Researcher: The target is an SRPBCC domain-containing protein from Nocardioides pantholopis.

Target sequence: MDHVRDTIDREVYVDAAPATVWQVITRPEHVRRWFGDDATFVAEPGAEGTVGWDAHGEYPLRVELVEPTTRFAFRWIRRTGVDLRECSTLVEFELVPEGRGTRLRVTESGFASLPWPPEERTGHAEENAAGWQRELEELVAYVATLPAEPGSGPGSA

Starting binder: SEAARRFRRYRRLKRILDRLLARRKEVVEEFRKSEDDDRREELRQILAYLVDEIRRLDREIRAI

In silico complex, binder last:
């Protein structure tokens, strides 16, 4: 028996320092390389913006929490024509140093409280869960392509 | 027919994408385990190609 899922919870190891991962999740020019095709926002609490897949799917977001290099959170809804104030889920990132890299945890919560029929809430959560699986794999690969910055790690030279 | 040609193209592109995704996973794992700077740079270049190709192919498939 399946229960209505309220929360998605994923964790990946990223072979980059927390400061680098921070930039990758909070700067739109990076975000559009792993989380959508287009992104416009500033990482400041209360700031509103968008993220989109293809020309037809821009979705609203509002930044909720910015704790540099440790925590970043925003509310959003992956549905067109919906007022973010009436309907949203909360995405939270946590970054923890681990060895030479970063343990990145993402949660998205609030699916059970969406003002939609149960089957629609369930489908939305399932689609977003599959999306996070793909997106985090893209993030890990994308970060590995970034050049090593002088002073961002213990380079040999 | 046109529908049949679109479906065959979709299946062909999807098979290529699946192979690229599998290769990307292998390269990411090897990159993470590698400690040699020269080898990591070689893997980074391979990975950059794969990341770009996967994005391009994924967009092409979505357009079908």
């Amino acid at each position: 028996m399946d229960h209505v899922r309220d929360t998605i919870d994923r964790e990946v190891y990223v072979d980059a320092a927390p400061a680098t991962v921070w930039q990758v999740i909070t700067r739109p020019e990076h975000v559009r390389r792993w989380f959508g095709d287009d992104a416009t926002f500033v990482a400041e609490p209360g700031a509103e913006g968008t993220v989109g897949w293809d020309a037809h799917g821009e979705y609203p977001l509002r930044v909720e929490l910015v704790e540099p290099t440790t925590r970043f959170a925003f509310r959003w809804i992956r549905r067109t024509g919906v007022d973010l104030r009436e309907c949203s889920t909360l995405v939270e990132f946590e970054l923890v140093p681990e060895g030479r890299g970063t343990r990145l945890r993402v949660t998205e919560s609030g699916f059970a409280s969406l003002p939609w029929p149960p089957e629609e809430r369930t489908g939305h959560a399932e689609e977003n869960a599959a999306g996070w699986q793909r997106e985090l794999e893209e993030l890990v690969a994308y970060v590995a392509t970034l050049p090593a910055e002088p002073g961002s790690g213990p380079g040999s030279a | 027919s046109e529908a049949a040609r679109r479906f065959r193209r979709y299946r062909r592109l999807k098979r290529i994408l699946d192979r690229l995704l599998a290769r990307r996973k292998e390269v990411v794992e090897e990159f993470r385990k590698s400690e040699d700077d020269d080898r990591r740079e070689e893997l980074r270049q391979i990975l950059a190609y794969l990341v770009d190709e996967i994005r391009r192919l994924d967009r092409e498939i979505r357009a079908i």

Modeller: Every structure here is a computed model of the target with the binder, so every outcome is predicted rather than measured.

Researcher: What do the binder substitutions R40Y and I54N, both in helix 2, do?

Modeller: Predicted affinity falls, so the starting design remains the template. Position 40 trades a salt bridge with target D15 for packing against target P154. I54 grazes target E138, while the polar N54 has no stable partner. Either substitution could be responsible.

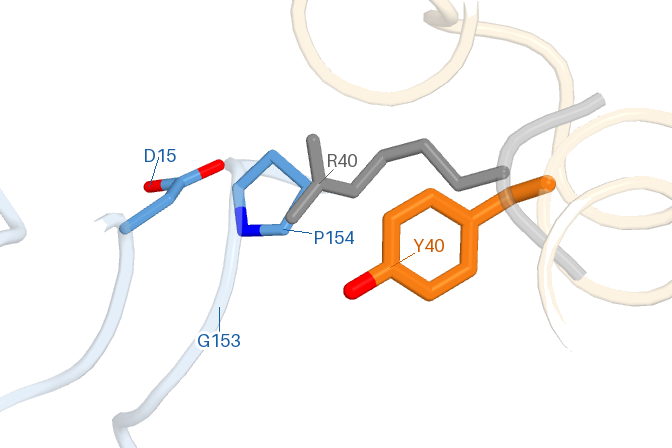
R40Y near target D15, G153 and P154, with the old side chain gray, the new one orange and target residues blue. Only one of the repeated predictions is pictured each time, with dashes for its possible hydrogen bonds; the description keeps to bonds found in a majority of the models.

Researcher: What about I54V with D58R, in the same helix?

Modeller: The modelled interface improves, and this becomes the template. V54 still grazes target E138. Where D58 has no lasting contact, R58 forms a salt bridge with E138 and lies against target R134, despite their shared charge. Binder R62 also gains packing on target W53. This step cannot show which change matters.

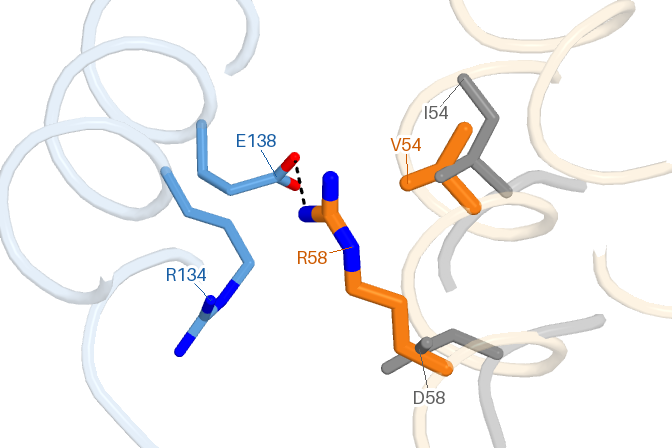
D58R and I54V with target R134 and E138.

Researcher: And D52P with R56K?

Modeller: Predicted affinity rises, and both substitutions join the template. The contacts don't readily explain it. Proline, which usually strains a helix, removes a salt bridge with target R33, and neither residue at 56 engages the target. Binder L47 and A48 lose some packing, while binder R55 gains contact with target W34.

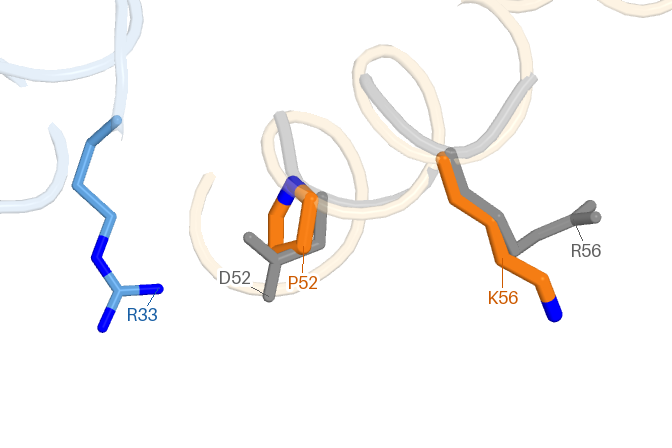
D52P and R56K with target R33.

Researcher: How do R59E and R62H fare, near the binder's C-terminus?

Modeller: They make a poorer predicted binder and are dropped. In the template, R59 rests against target D37, while R62 forms a salt bridge with it and leans on target W53. E59 brings a negative charge beside that aspartate, and H62 only brushes target H56. Charge repulsion may contribute to the decline.

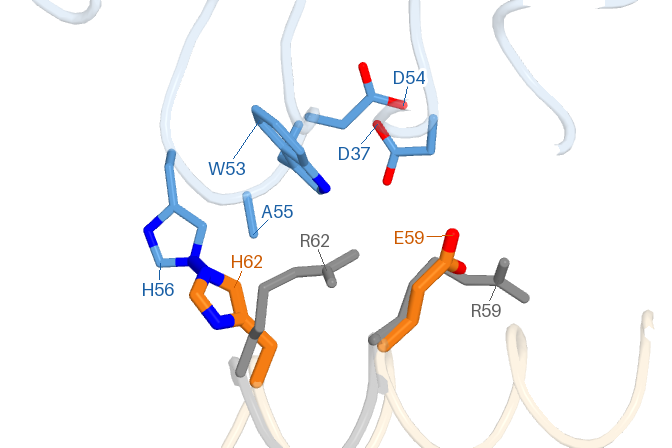
R62H and R59E with target D37, W53 and H56.

Researcher: What happens with V51S and R55E, in the middle of helix 2?

Modeller: Predicted affinity falls sharply, and the template stays. The variant cannot be placed reliably, so only the old contacts offer clues. V51 nestles against target A141, Y142 and T145. R55 hydrogen-bonds to the backbone of target R32, R33 and G36, packs against R33 and W34, and pairs with D37. A small polar serine and a reversed charge plausibly suit these sites badly, though their effects can't be separated.

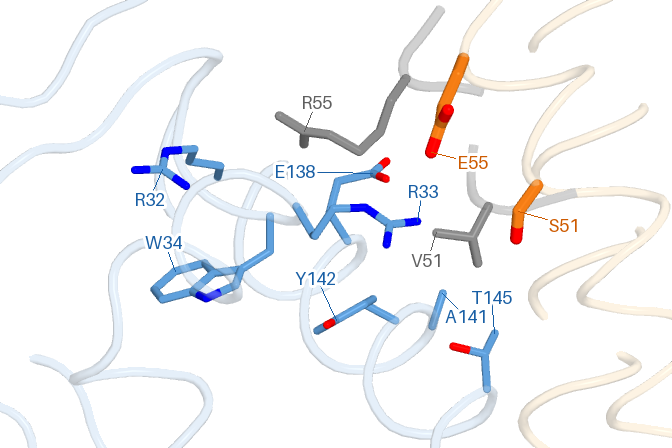
R55E and V51S with target R32, R33, W34, A141, Y142 and T145.

Researcher: What about R24T in helix 1, with L47I in helix 2?

Modeller: The modelled interface deteriorates greatly, and neither is kept. R24 forms a salt bridge with target E138 and covers target A141, which the short threonine hardly reaches. I47 actually gains packing on target A144 and T145, but binder V51 and R55 lose their aromatic contacts. Losing R24 is a plausible cause, although it isn't isolated.

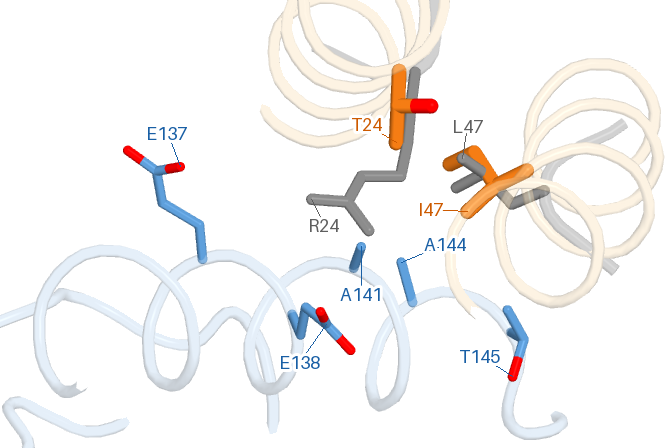
L47I and R24T with target E138, A141, A144 and T145.

Researcher: And R44K with R58E?

Modeller: Predicted affinity is about the same, so the template stands. Lysine preserves the hydrogen bond to the backbone of target L146, with packing shifting from target T145 to A144. E58 replaces the salt bridge to target E138 with a like-charge approach, while binder R24 gains packing on E138. The bridge from 58 therefore seems dispensable.

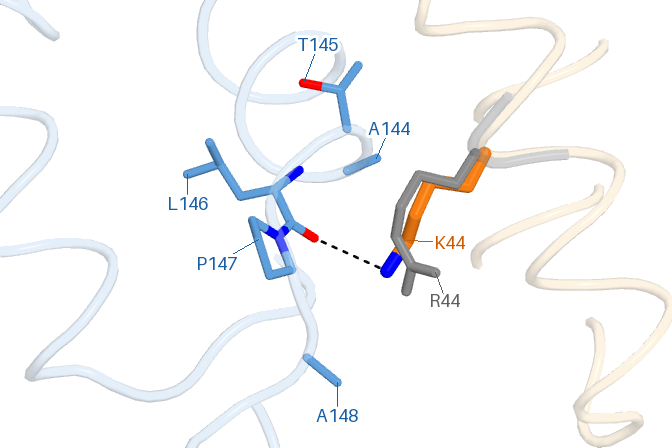
R44K with target A144, T145 and L146.

Researcher: What do R44L and R59Y do?

Modeller: They give a far poorer predicted binder, which is discarded. No dependable bound arrangement emerges. Leucine's side chain cannot donate the hydrogen bond that arginine and lysine offer target L146, which may explain the drop. However, tyrosine also replaces the arginine beside target D37.

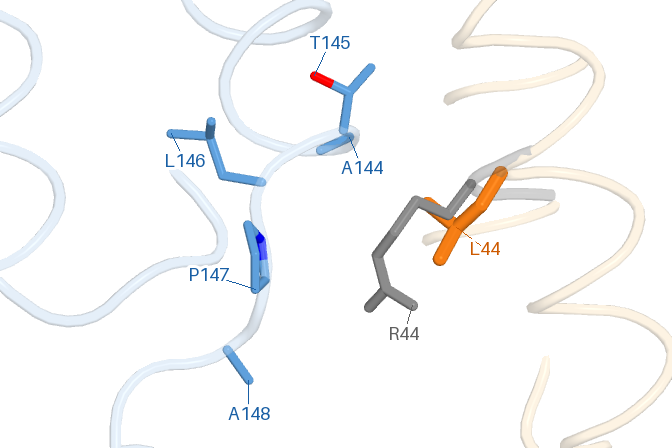
R44L with target A144, T145 and L146.

Researcher: How about R55H and R59H together?

Modeller: The modelled interface deteriorates, leaving the template in place. H55 still touches target R33 but lacks arginine's backbone hydrogen bonds, its contact with target W34 and its salt bridge to target D37. H59 hydrogen-bonds to D37 and meets target D54. Histidine, shorter and mostly neutral, probably cannot reproduce the network at 55.

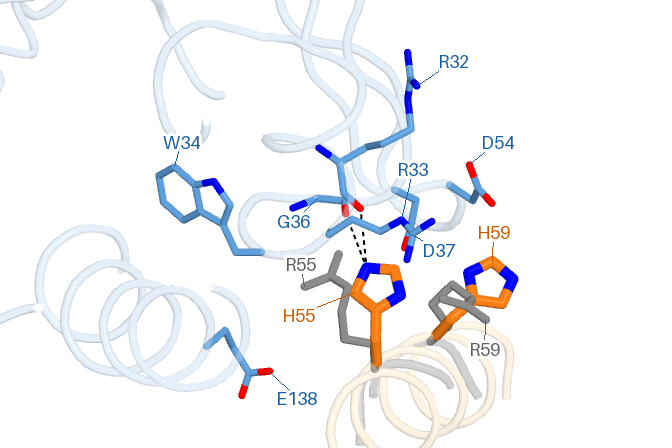
R55H and R59H with target R32, R33, W34, G36, D37 and D54.

Researcher: What comes of L21I in helix 1, with R62N?

Modeller: Predicted affinity holds level, and the pair is not adopted. Position 21 loses a marginal contact with target E138. N62 gives up target D37 and W53 and merely skims target A55. That suggests R62 contributes less than its contacts imply.

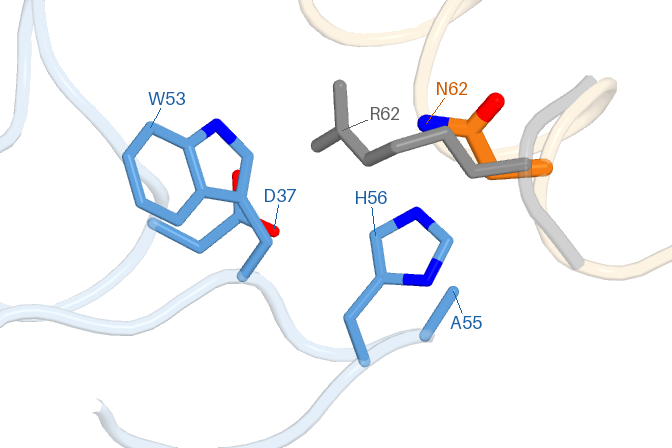
R62N with target D37, W53 and A55.

Researcher: And L21Q with R44K?

Modeller: This is a comparable predicted binder, so the template is unchanged. Q21 makes no persistent contact, and K44 again bonds to the backbone of target L146. Binder R58 adds a salt bridge with target E135, without an overall gain. Lysine appears to be an adequate replacement at 44.

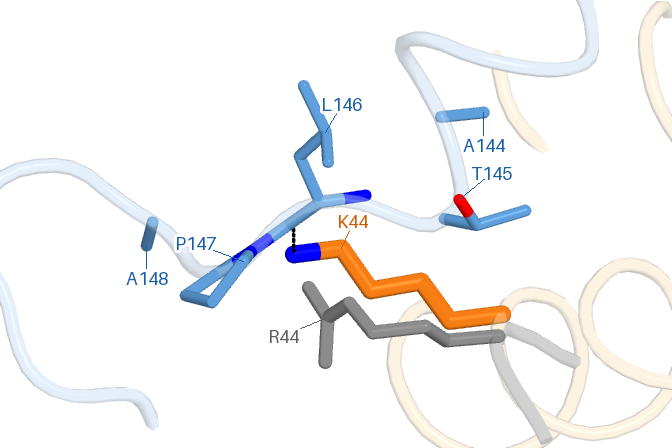
R44K beside target A144, T145 and L146.

Researcher: What about R32T, in the binder's first helix, with R62Q?

Modeller: The modelled interface is neither better nor worse, and the template stays. T32 retains packing against target Y13, and its backbone hydrogen-bonds to target R100. Q62 only lightly touches target D37, W53 and A55, again suggesting that the salt bridge from 62 is optional.

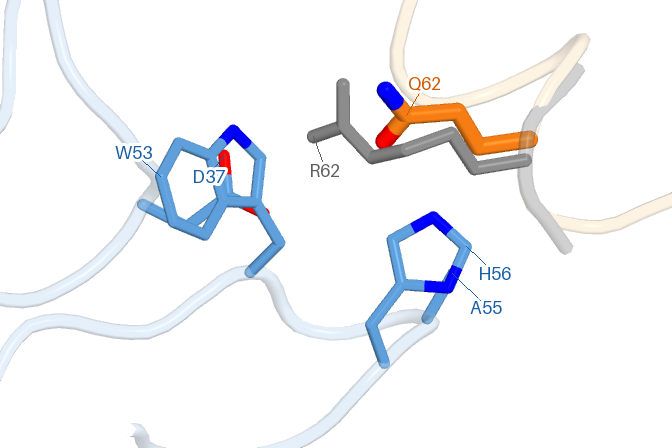
R62Q with target D37, W53 and A55.

Researcher: How does the binder fare with R32Q and R58E?

Modeller: Predicted affinity is essentially unchanged, and neither is carried forward. Q32 leaves target Y13, while its backbone bonds to target R100. E58 again sits near the like-charged target E138, which gains packing from binder R24. Both substituted positions look tolerant.

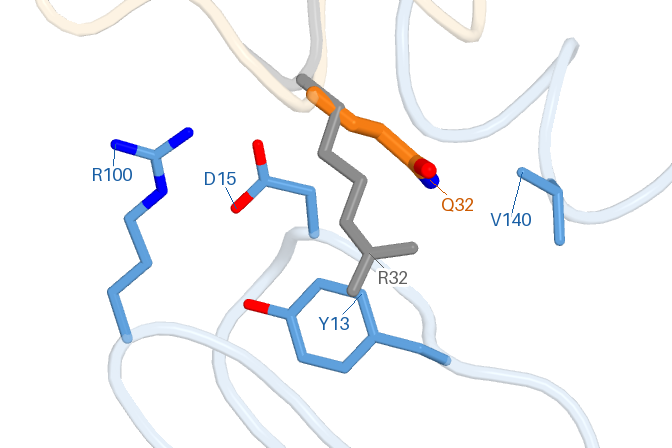
Binder R32Q with target Y13 and R100.

Researcher: What happens with R40K and V51F?

Modeller: The result is a poorer predicted binder and is set aside. K40 preserves the salt bridge with target D15. F51 keeps valine's partners and also reaches target R33 and E138, while binder R55 loses target W34. Since the change at 40 is conservative, the ring's bulk is the likelier problem, despite its extra contacts.

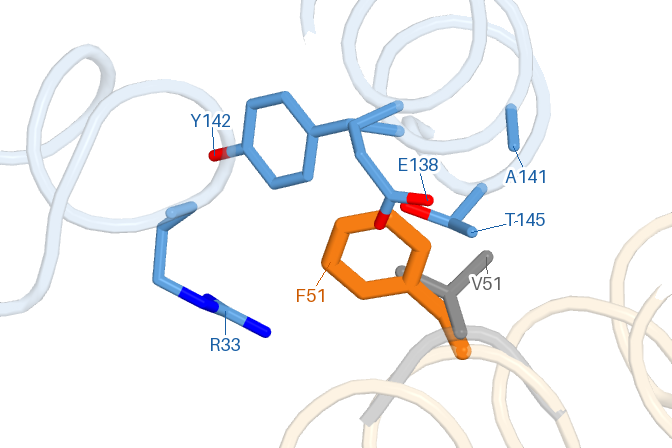
V51F with target R33, E138, A141, Y142 and T145.

Researcher: And R40N with V51M?

Modeller: Predicted affinity falls, so the template holds. N40 loses the bridge to target D15. M51 contacts target A141 and Y142 but not T145, and binder R55 again parts from target W34. This is consistent with a preference for compact valine at 51, though position 40 changes too.

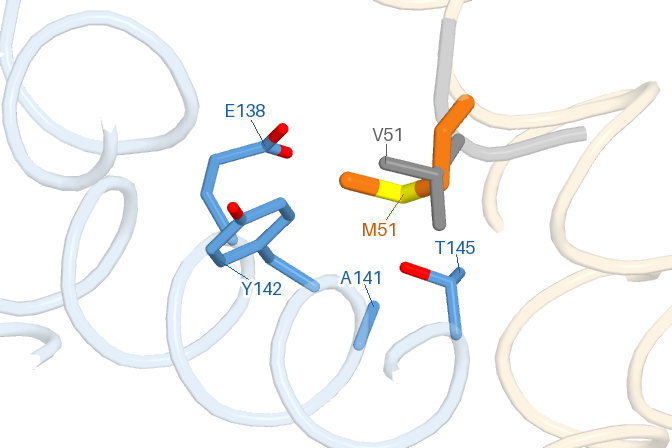
V51M with target A141, Y142 and T145.

Researcher: What about R44T with R58E?

Modeller: The modelled interface deteriorates severely, and the pair is rejected. The binder's placement becomes uncertain. Because R44K with the same R58E matches the template, the difference lies at 44. Threonine is probably too short to reach the backbone of target L146, and it also lacks the positive charge.

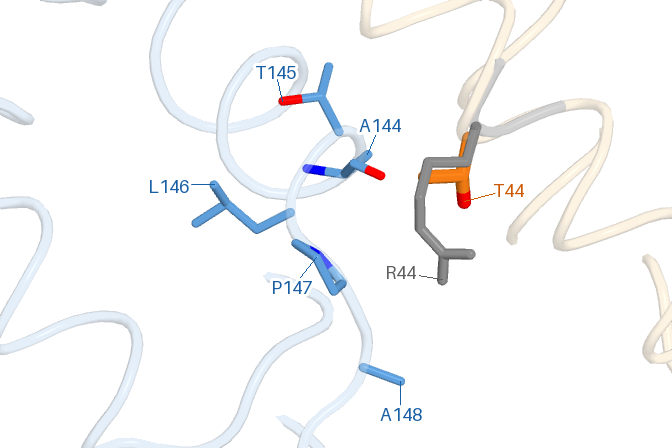
R44T, laid onto the earlier design's pose, with target A144, T145 and L146.

Researcher: What do R55A and R59P do?

Modeller: Predicted affinity falls, and the template is retained. Alanine loses the whole network around target R33, proline loses contact with target D37, and binder V51 slips from target Y142. The missing R55 side chain is a likely contributor, although proline may also disturb the helix.

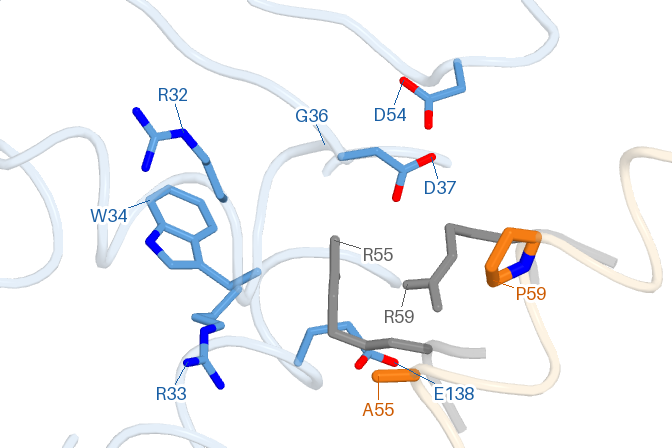
R55A and R59P with target R32, R33, W34, G36 and D37.

Researcher: And R40Y with R59K?

Modeller: It is about as good a predicted binder as the template, which stays. Y40 exchanges target D15 for packing against target A148 and P154, while binder R32 takes over the D15 salt bridge. K59 remains against target D37. Tyrosine's acceptance here hints that I54N contributes to the first step's decline, though the backgrounds differ.

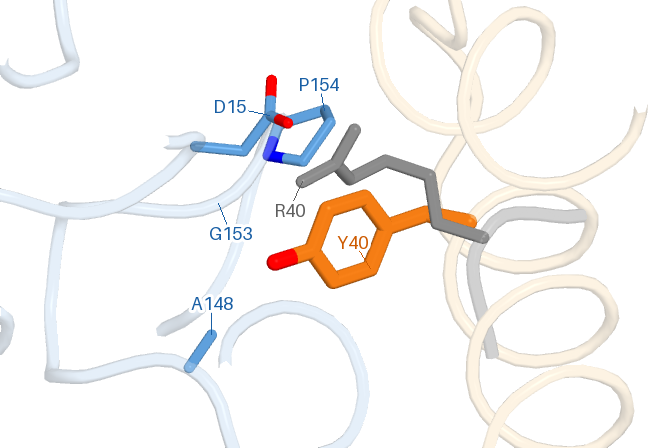
R40Y with target D15, A148 and P154.

Researcher: Which design is best overall?

Modeller: The template carrying D52P, I54V, R56K and D58R. It is a far better predicted binder than the start, with a confidently modelled interface.

Its sequence: SEAARRFRRYRRLKRILDRLLARRKEVVEEFRKSEDDDRREELRQILAYLVPEVRKLRREIRAI

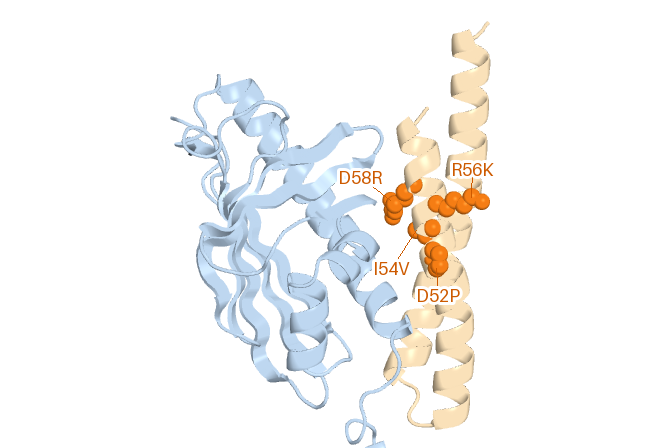
The whole final complex, with the target pale blue, the binder pale orange and the side chains that differ from the start as orange spheres.

Researcher: So what does this target want from a binder?

Modeller: The predictions favor an interface carried mainly by binder helix 2. The clearest requirement is a long, positive hydrogen-bond donor at 44, arginine or lysine, reaching the backbone of target L146. From paired substitutions, they also appear to favor compact, hydrophobic valine at 51 against target A141, Y142 and T145, and arginine at 55 to engage the target's backbone and side chains from R32 to D37. On helix 1, arginine at 24 seems useful opposite target E138.

Binder positions 21, 32, 58 and 62 tolerate several changes, as can 40, so a modelled salt bridge is not always a needed one. Position 59 accepts arginine or lysine beside target D37. The predictions argue against leucine or threonine at 44 and, less directly, against serine or bulkier residues at 51, replacing the arginines at 24 and 55, and a negative charge at 59.